Side-chain swaps in a minibinder against Bacillaceae serine acetyltransferase

The target was serine acetyltransferase from Bacillaceae.

Target sequence: MLSTIYKEYKNKFEDKPNLALALIYAIVCYFRMPHFRVIVLIREMQKSGCKLRKEMISKKLCIKYGIEVGRNAKIGHRLNVRHLNGIVIGDGAIIGDNVTLYHNVTLGQRKGFYPRIKDGVTIYPGSIILGGVSVGKNSIILANSVVLEDVPEECIVAGNPATVVKSIDYTIG

Starting binder: MKKKRDEDDEEDDEEIEEIFEKFDEEERKQMKEGYKLLNEFMPELMKEMNEAIKKGNDDDLEDYMEALKLMKQLRKLMKKYAQ

Co-folded model of the target and the binder:
């Protein structure tokens, strides 16, 4: 627990006081910041070798924070959860690094497969992503979208069913 | 005997110990200062826990007890590596 809290704090807060204060502040953040606490709990659930501990953390995430995370979901570094309620990450979902999830987002099963969310994707509130689709790197899923097909890299998609609205130009220097 | 620890707690202890073992002289001096500061913070945490008990909010109490356990663990580490 303590090592996970420190590592997550260090990755999130680069402007740190001295090392002793960083360690204390990491615990204070865990205690006072529900958004930070949720990320720590997800990491603890992922790294635990104990089925009972995984189940206890999963129940706490669901009941206390309104977040359902599959025990076998694969989640990369620096997951950002903007709001806590109504998030469902299905058991076979694969999430890359630097992904941002808003509230009421569902990464769900369809026809036995789960979504793959690539690095840097942002998923806005109320969006539902189902089945073995791949959401390409740095793409944006606008609010209340239903994604049933692959999303290219660096795109904005919207609607039900979701379609590409615009390509994003990341070459701005 | 009365303190149960599972495999995850033992693994975390080893991992955090490795981090602390690598501290240089300045970082160890910071642990001495941190130990004093943490002792000042502990009464505030205990006060918040007592208020949660009076309100009867079991979810807040669990979070406070976990935070207190973590602060006690950190205090022990800071004292050990403050030399």
């Amino acid at each position: 627990m303590l090592s996970t809290i420190y590592k997550e704090y260090k990755n999130k807060f680069e402007d740190k006081p001295n090392l002793a204060l960083a360690l204390i502040y990491a615990i204070v953040c865990y205690f006072r910041m529900p958004h930070f606490r949720v990320i720590v709990l997800i990491r603890e659930m992922q790294k635990s070798g104990c089925k009972l501990r995984k189940e206890m953390i999963s129940k706490k995430l669901c009941i206390k924070y309104g977040i359902e995370v599959g025990r076998n979901a694969k989640i990369g570094h620096r997951l950002n959860v903007r709001h806590l309620n109504g998030i469902v990450i299905g058991d076979g979902a694969i999430i890359g690094d630097n992904v941002t999830l808003y509230h009421n987002v569902t990464l769900g099963q369809r026809k036995g497969f789960y979504p793959r969310i690539k690095d840097g994707v942002t998923i806005y509130p109320g969006s539902i992503i189902l089945g073995g689709v791949s959401v390409g790197k740095n793409s944006i899923i606008l609010a209340n979208s239903v994604v049933l097909e692959d999303v290219p890299e660096e795109c904005i998609v919207a609607g039900n069913p979701a379609t590409v609205v615009k390509s994003i130009d990341y070459t701005i220097g | 005997m009365k303190k149960k620890r599972d495999e995850d707690d033992e693994e975390d202890d080893e991992e955090i110990e490795e981090i602390f073992e690598k501290f240089d002289e300045e970082e160890r001096k910071q642990m001495k200062e941190g130990y004093k500061l943490l002792n000042e913070f502990m009464p505030e945490l205990m006060k918040e826990m007592n208020e949660a008990i009076k309100k009867g909010n079991d979810d807040d109490l669990e979070d406070y007890m976990e935070a207190l356990k973590l602060m006690k663990q950190l205090r022990k580490l800071m004292k050990k590596y403050a030399q």

All structures here were modeled rather than measured, and every effect on binding is a prediction drawn from them.

Trial 1. M31Q/L74G changed the starting binder, the first reference, where M31 lay against target L19, A20 and L23, and L74 against target L23, I24 and I27. The variant was a far poorer predicted binder. Q31 retained only A20, and G74 hardly reached the target. Both swaps removed nonpolar surface from a hydrophobic patch, which probably explains the loss.

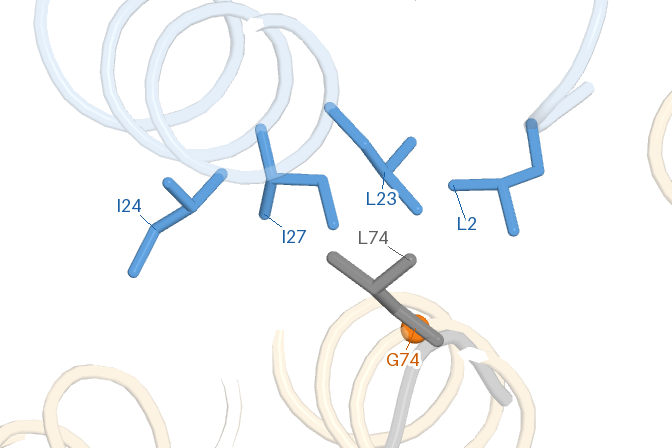
L74G is shown beside target L2, L23, I24 and I27, with the old side chain gray, the new one orange and the target's residues blue. Only one of the repeated predictions is pictured each time, with dashes for its possible hydrogen bonds; the text goes by what most predictions agree on, which may be fewer bonds.

Trial 2. In D8E/F41I, the original D8 hydrogen-bonded to target S48 and the G49 backbone and formed a salt bridge with target R53; F41 had no stable contact. The calculation favored the pair, which became the reference. E8 exchanged the salt bridge for a hydrogen bond to the target C50 backbone, while I41 grazed target I24 and V28. These small shifts did not clearly explain the gain.

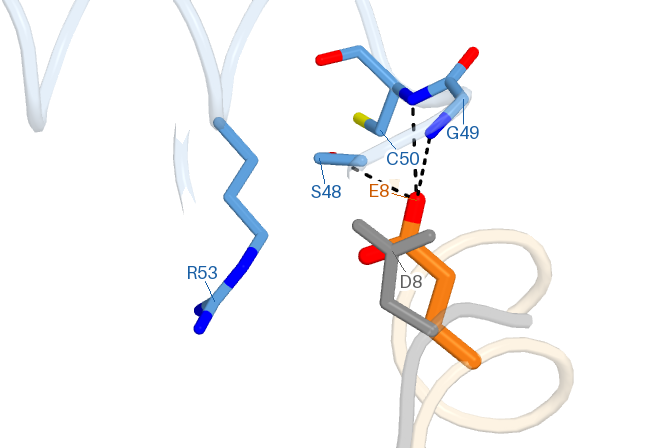
D8E is shown with target S48, G49, C50 and R53.

Trial 3. E48K/L70F replaced a glutamate that touched target F31 and paired with target R32, and a leucine that rested on target M1, L2 and I27. The result was a predicted loss. K48 made no lasting contact, while F70 left L2 and reached target I5 and Y30. Reversing the charge beside R32 was a plausible cause.

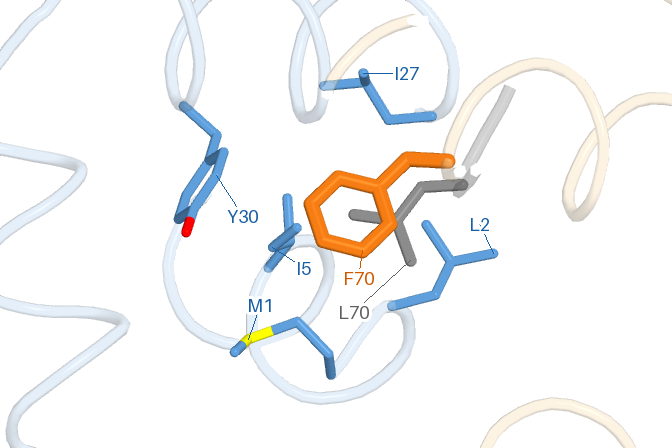
L70F is shown with target M1, L2, I5, I27 and Y30.

Trial 4. E27Q/L70F combined the same leucine swap with one at E27, which leaned on target L19. Predicted binding was essentially unchanged, and the reference stayed. Q27 still met L19, and F70 added target I5 and Y30 to the leucine's contacts. The ring thus seemed tolerated, pointing to E48K as the liability in trial 3.

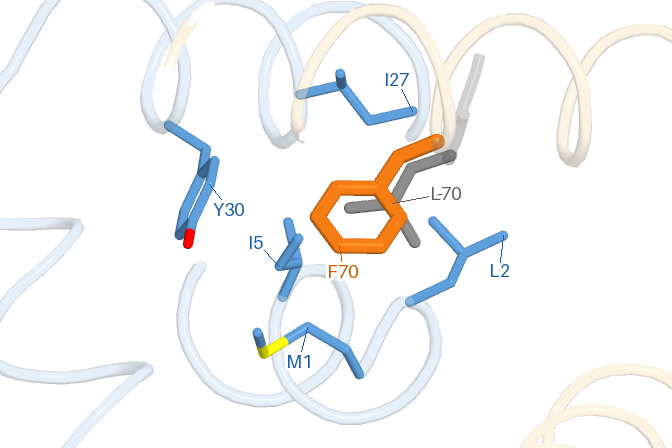
L70F is shown among target M1, L2, I5, I27 and Y30.

Trial 5. I19M/G34D altered I19, which sat on target Y6, and G34, which only skimmed target A20 and I24. The swaps were predicted to boost binding and were carried into the new reference. M19 spanned target Y6 and L19, D34 hydrogen-bonded to target N18 and lay against A20, and binder F20 gained contact with target L19 and A20. Fuller hydrophobic coverage and a polar partner for N18 may both have helped.

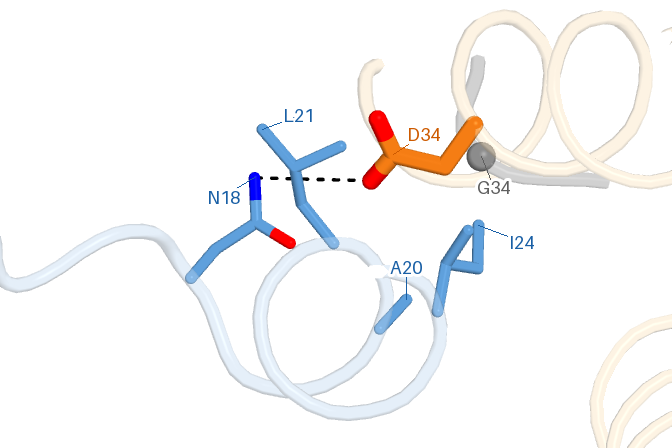
G34D is shown with target N18, A20, L21 and I24.

Trial 6. E51A/D63L changed E51, which had no steady partner, and D63, which formed salt bridges with target R37, K60 and K64 and a hydrogen bond with target Y65. The calculation strongly disfavored the variant. L63 touched target F31 and R37 but could make none of those polar bonds, and binder D60 lost its salt bridges too. Leucine probably left this basic cluster poorly compensated.

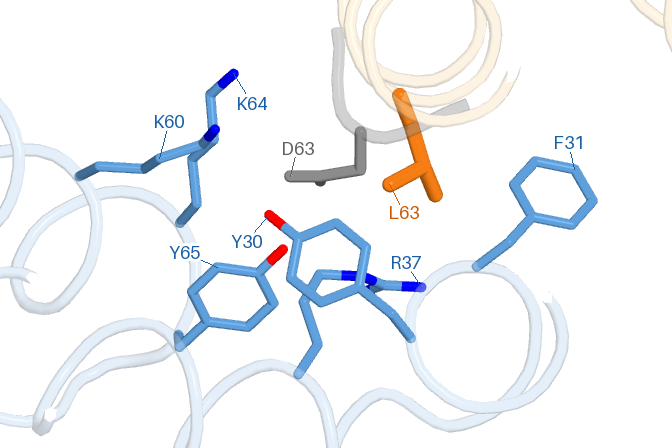
D63L is shown with target Y30, F31, R37, K60, K64 and Y65.

Trial 7. D63L/K79Q replaced the same aspartate along with K79, which made no persistent target contact. This too was a poorer predicted binder, though by less. L63 again traded the salt bridges for nonpolar contact, and Q79 remained unengaged. The recurring loss implicated D63L, although the contacts did not clearly account for the difference in size.

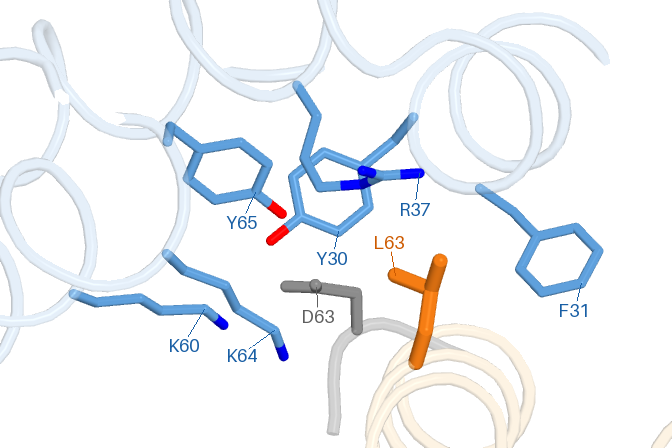
D63L is shown near target Y30, F31, R37, K60, K64 and Y65.

Trial 8. L37F/A67T enlarged L37, which brushed target L21 and Y25, and A67, which sat against target F31. The pair was predicted to diminish binding. F37 packed against target L21, I24 and Y25, and T67 stayed on F31, but binder D60 lost its salt bridge to target R37. Branched, polar threonine may have fitted the alanine's space badly, though neither swap was tested alone.

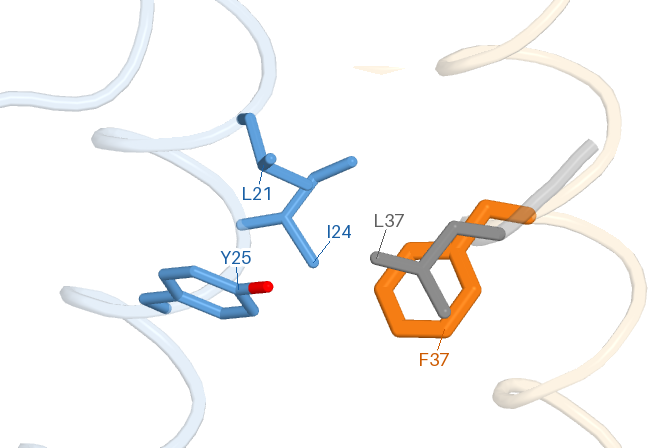
L37F is shown with target L21, I24 and Y25.

Trial 9. F23M/E66K involved F23, a loop residue resting on target L19, and E66, which lay against target M1 and Y30. The calculation was about neutral, so neither swap was kept. Both new residues retained their predecessors' partners. Position 66 apparently contributed more through its side chain's carbon stem than through its charge.

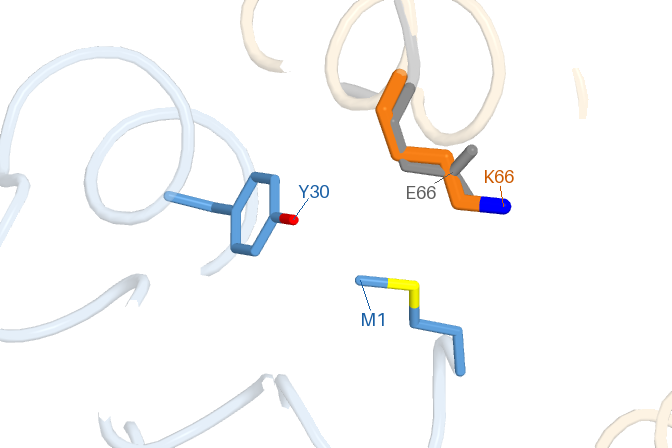
E66K is shown with target M1 and Y30.

Trial 10. In F20L/M31Y, the outgoing F20 covered target L19, A20 and L23, and M31 touched target A20. A predicted loss followed. L20 reached only L19, and Y31 found no stable contact. The smaller leucine and the less flexible tyrosine probably left this patch less well covered.

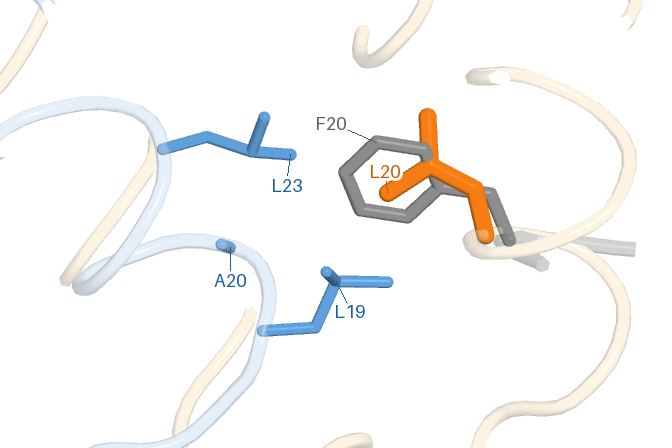
F20L is shown with target L19, A20 and L23.

Trial 11. E48V/L74K replaced the partner of target F31 and R32 and the leucine on target L23, I24 and I27. The variant was heavily disfavored by the calculation. No reliable bound arrangement emerged, so new contacts could not be assigned. Valine cannot form a salt bridge, and lysine would bring charge into a hydrophobic patch; either could have been responsible.

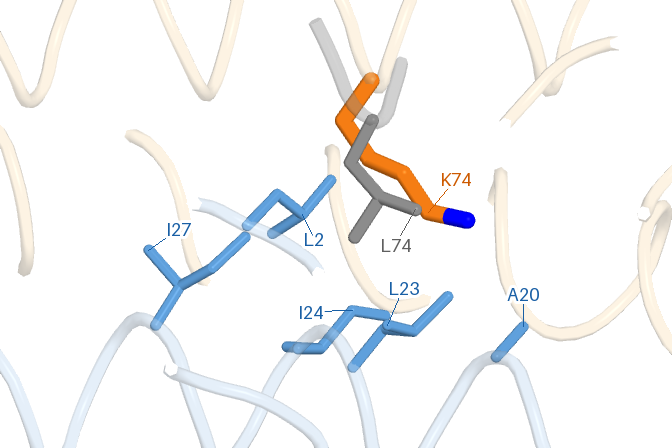
L74K is shown with target L2, A20, L23, I24 and I27.

Trial 12. L45K/Q73I changed L45, which packed against target F31, and Q73, which scarcely met target L2. The outcome was a large predicted loss. I73 settled onto L2, but K45 left F31 and lay near the positive charge of target R32. Repulsion and lost packing likely outweighed any benefit from isoleucine.

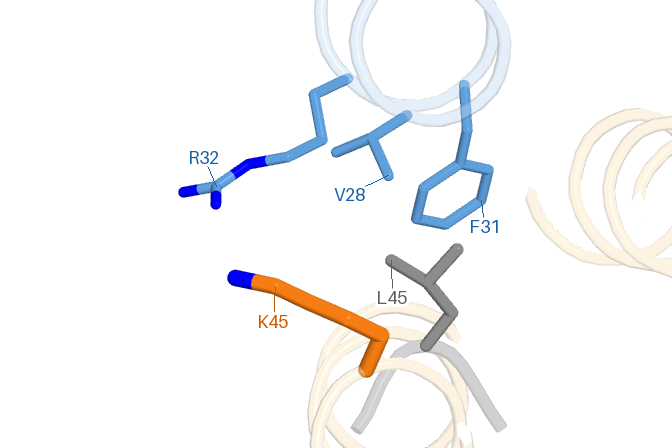
L45K is shown with target V28, F31 and R32.

Trial 13. E44G/A67M altered E44, in marginal contact with target R32, and the alanine against target F31. Together they were predicted to diminish binding sharply. G44 had no steady contact; M67 stayed on F31, but binder L45 and E48 lost touch with that ring. Methionine may have crowded them away, and glycine may have weakened the binder's helix.

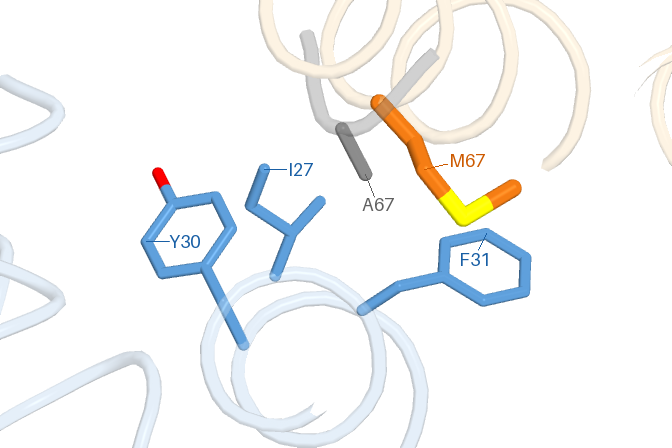
A67M is shown with target I27, Y30 and F31.

Trial 14. Q30S/A67L changed Q30, which grazed target N18, and again the alanine on target F31. This was a much poorer predicted binder. S30 hydrogen-bonded to N18, and L67 reached target I27 as well as F31, yet binder L45 and E48 again lost F31. With trials 8 and 13, this suggested that position 67 had little room beyond a methyl group.

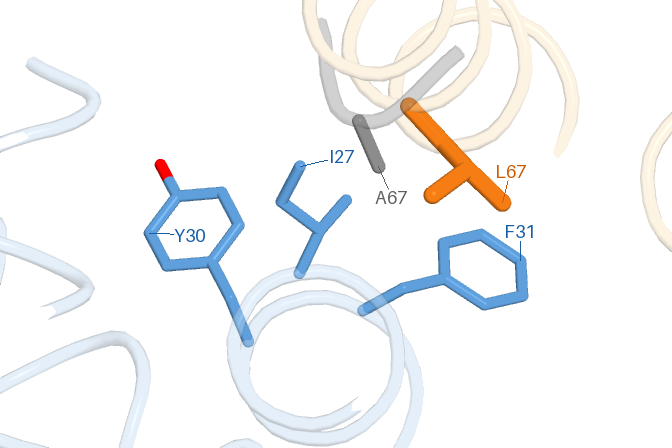
A67L is shown with target I27, Y30 and F31.

Trial 15. D34S/D63W replaced the aspartate hydrogen-bonded to target N18 and the one paired with target R37, K60 and K64. The predicted loss was large. S34 kept its contact with target A20 but made no bond to N18, and W63 lay against target F31, R37 and Y65 without salt bridges. As with leucine, added packing apparently could not replace the charge at position 63.

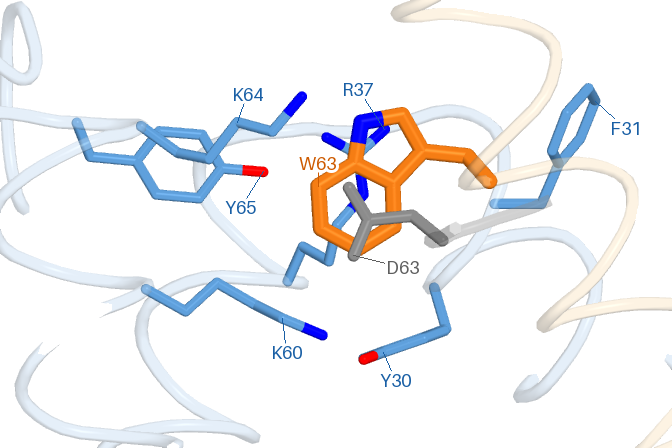
D63W is shown with target Y30, F31, R37, K60, K64 and Y65.

The best design was the reference from trial 5, carrying D8E/I19M/G34D/F41I. It was a far better predicted binder than the start, with a confidently modeled interface, although E8 and I41 were not among its steady contacts.

Final binder: MKKKRDEEDEEDDEEIEEMFEKFDEEERKQMKEDYKLLNEIMPELMKEMNEAIKKGNDDDLEDYMEALKLMKQLRKLMKKYAQ

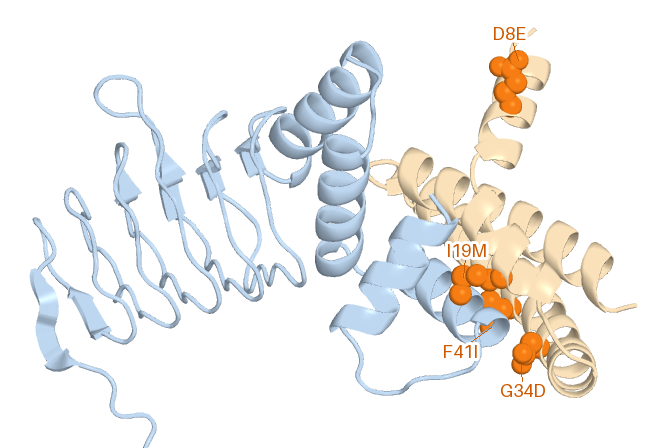
The whole final complex is shown with the target pale blue, the binder pale orange and the side chains that differ from the start as orange spheres.

Because swaps came in pairs, preferences at single positions remain inferences. The predictions favor nonpolar side chains over the target's L19, A20, L23, I24 and I27, supplied by binder M19, F20, M31 and L74, with D34 bonding to target N18 at the edge. Around target F31 they favor a nonpolar residue at binder position 45 and a small alanine at 67. The target's basic residues call for acids: binder E48 opposite R32, and D63, supported by D60, opposite the cluster of R37, K60 and K64.

Binder positions 23, 27, 66 and 70 tolerated the alternatives tried. The predictions argue against lysine near target R32, a hydrophobic residue at binder position 63, extra bulk at 67, and glycine or charge at 74.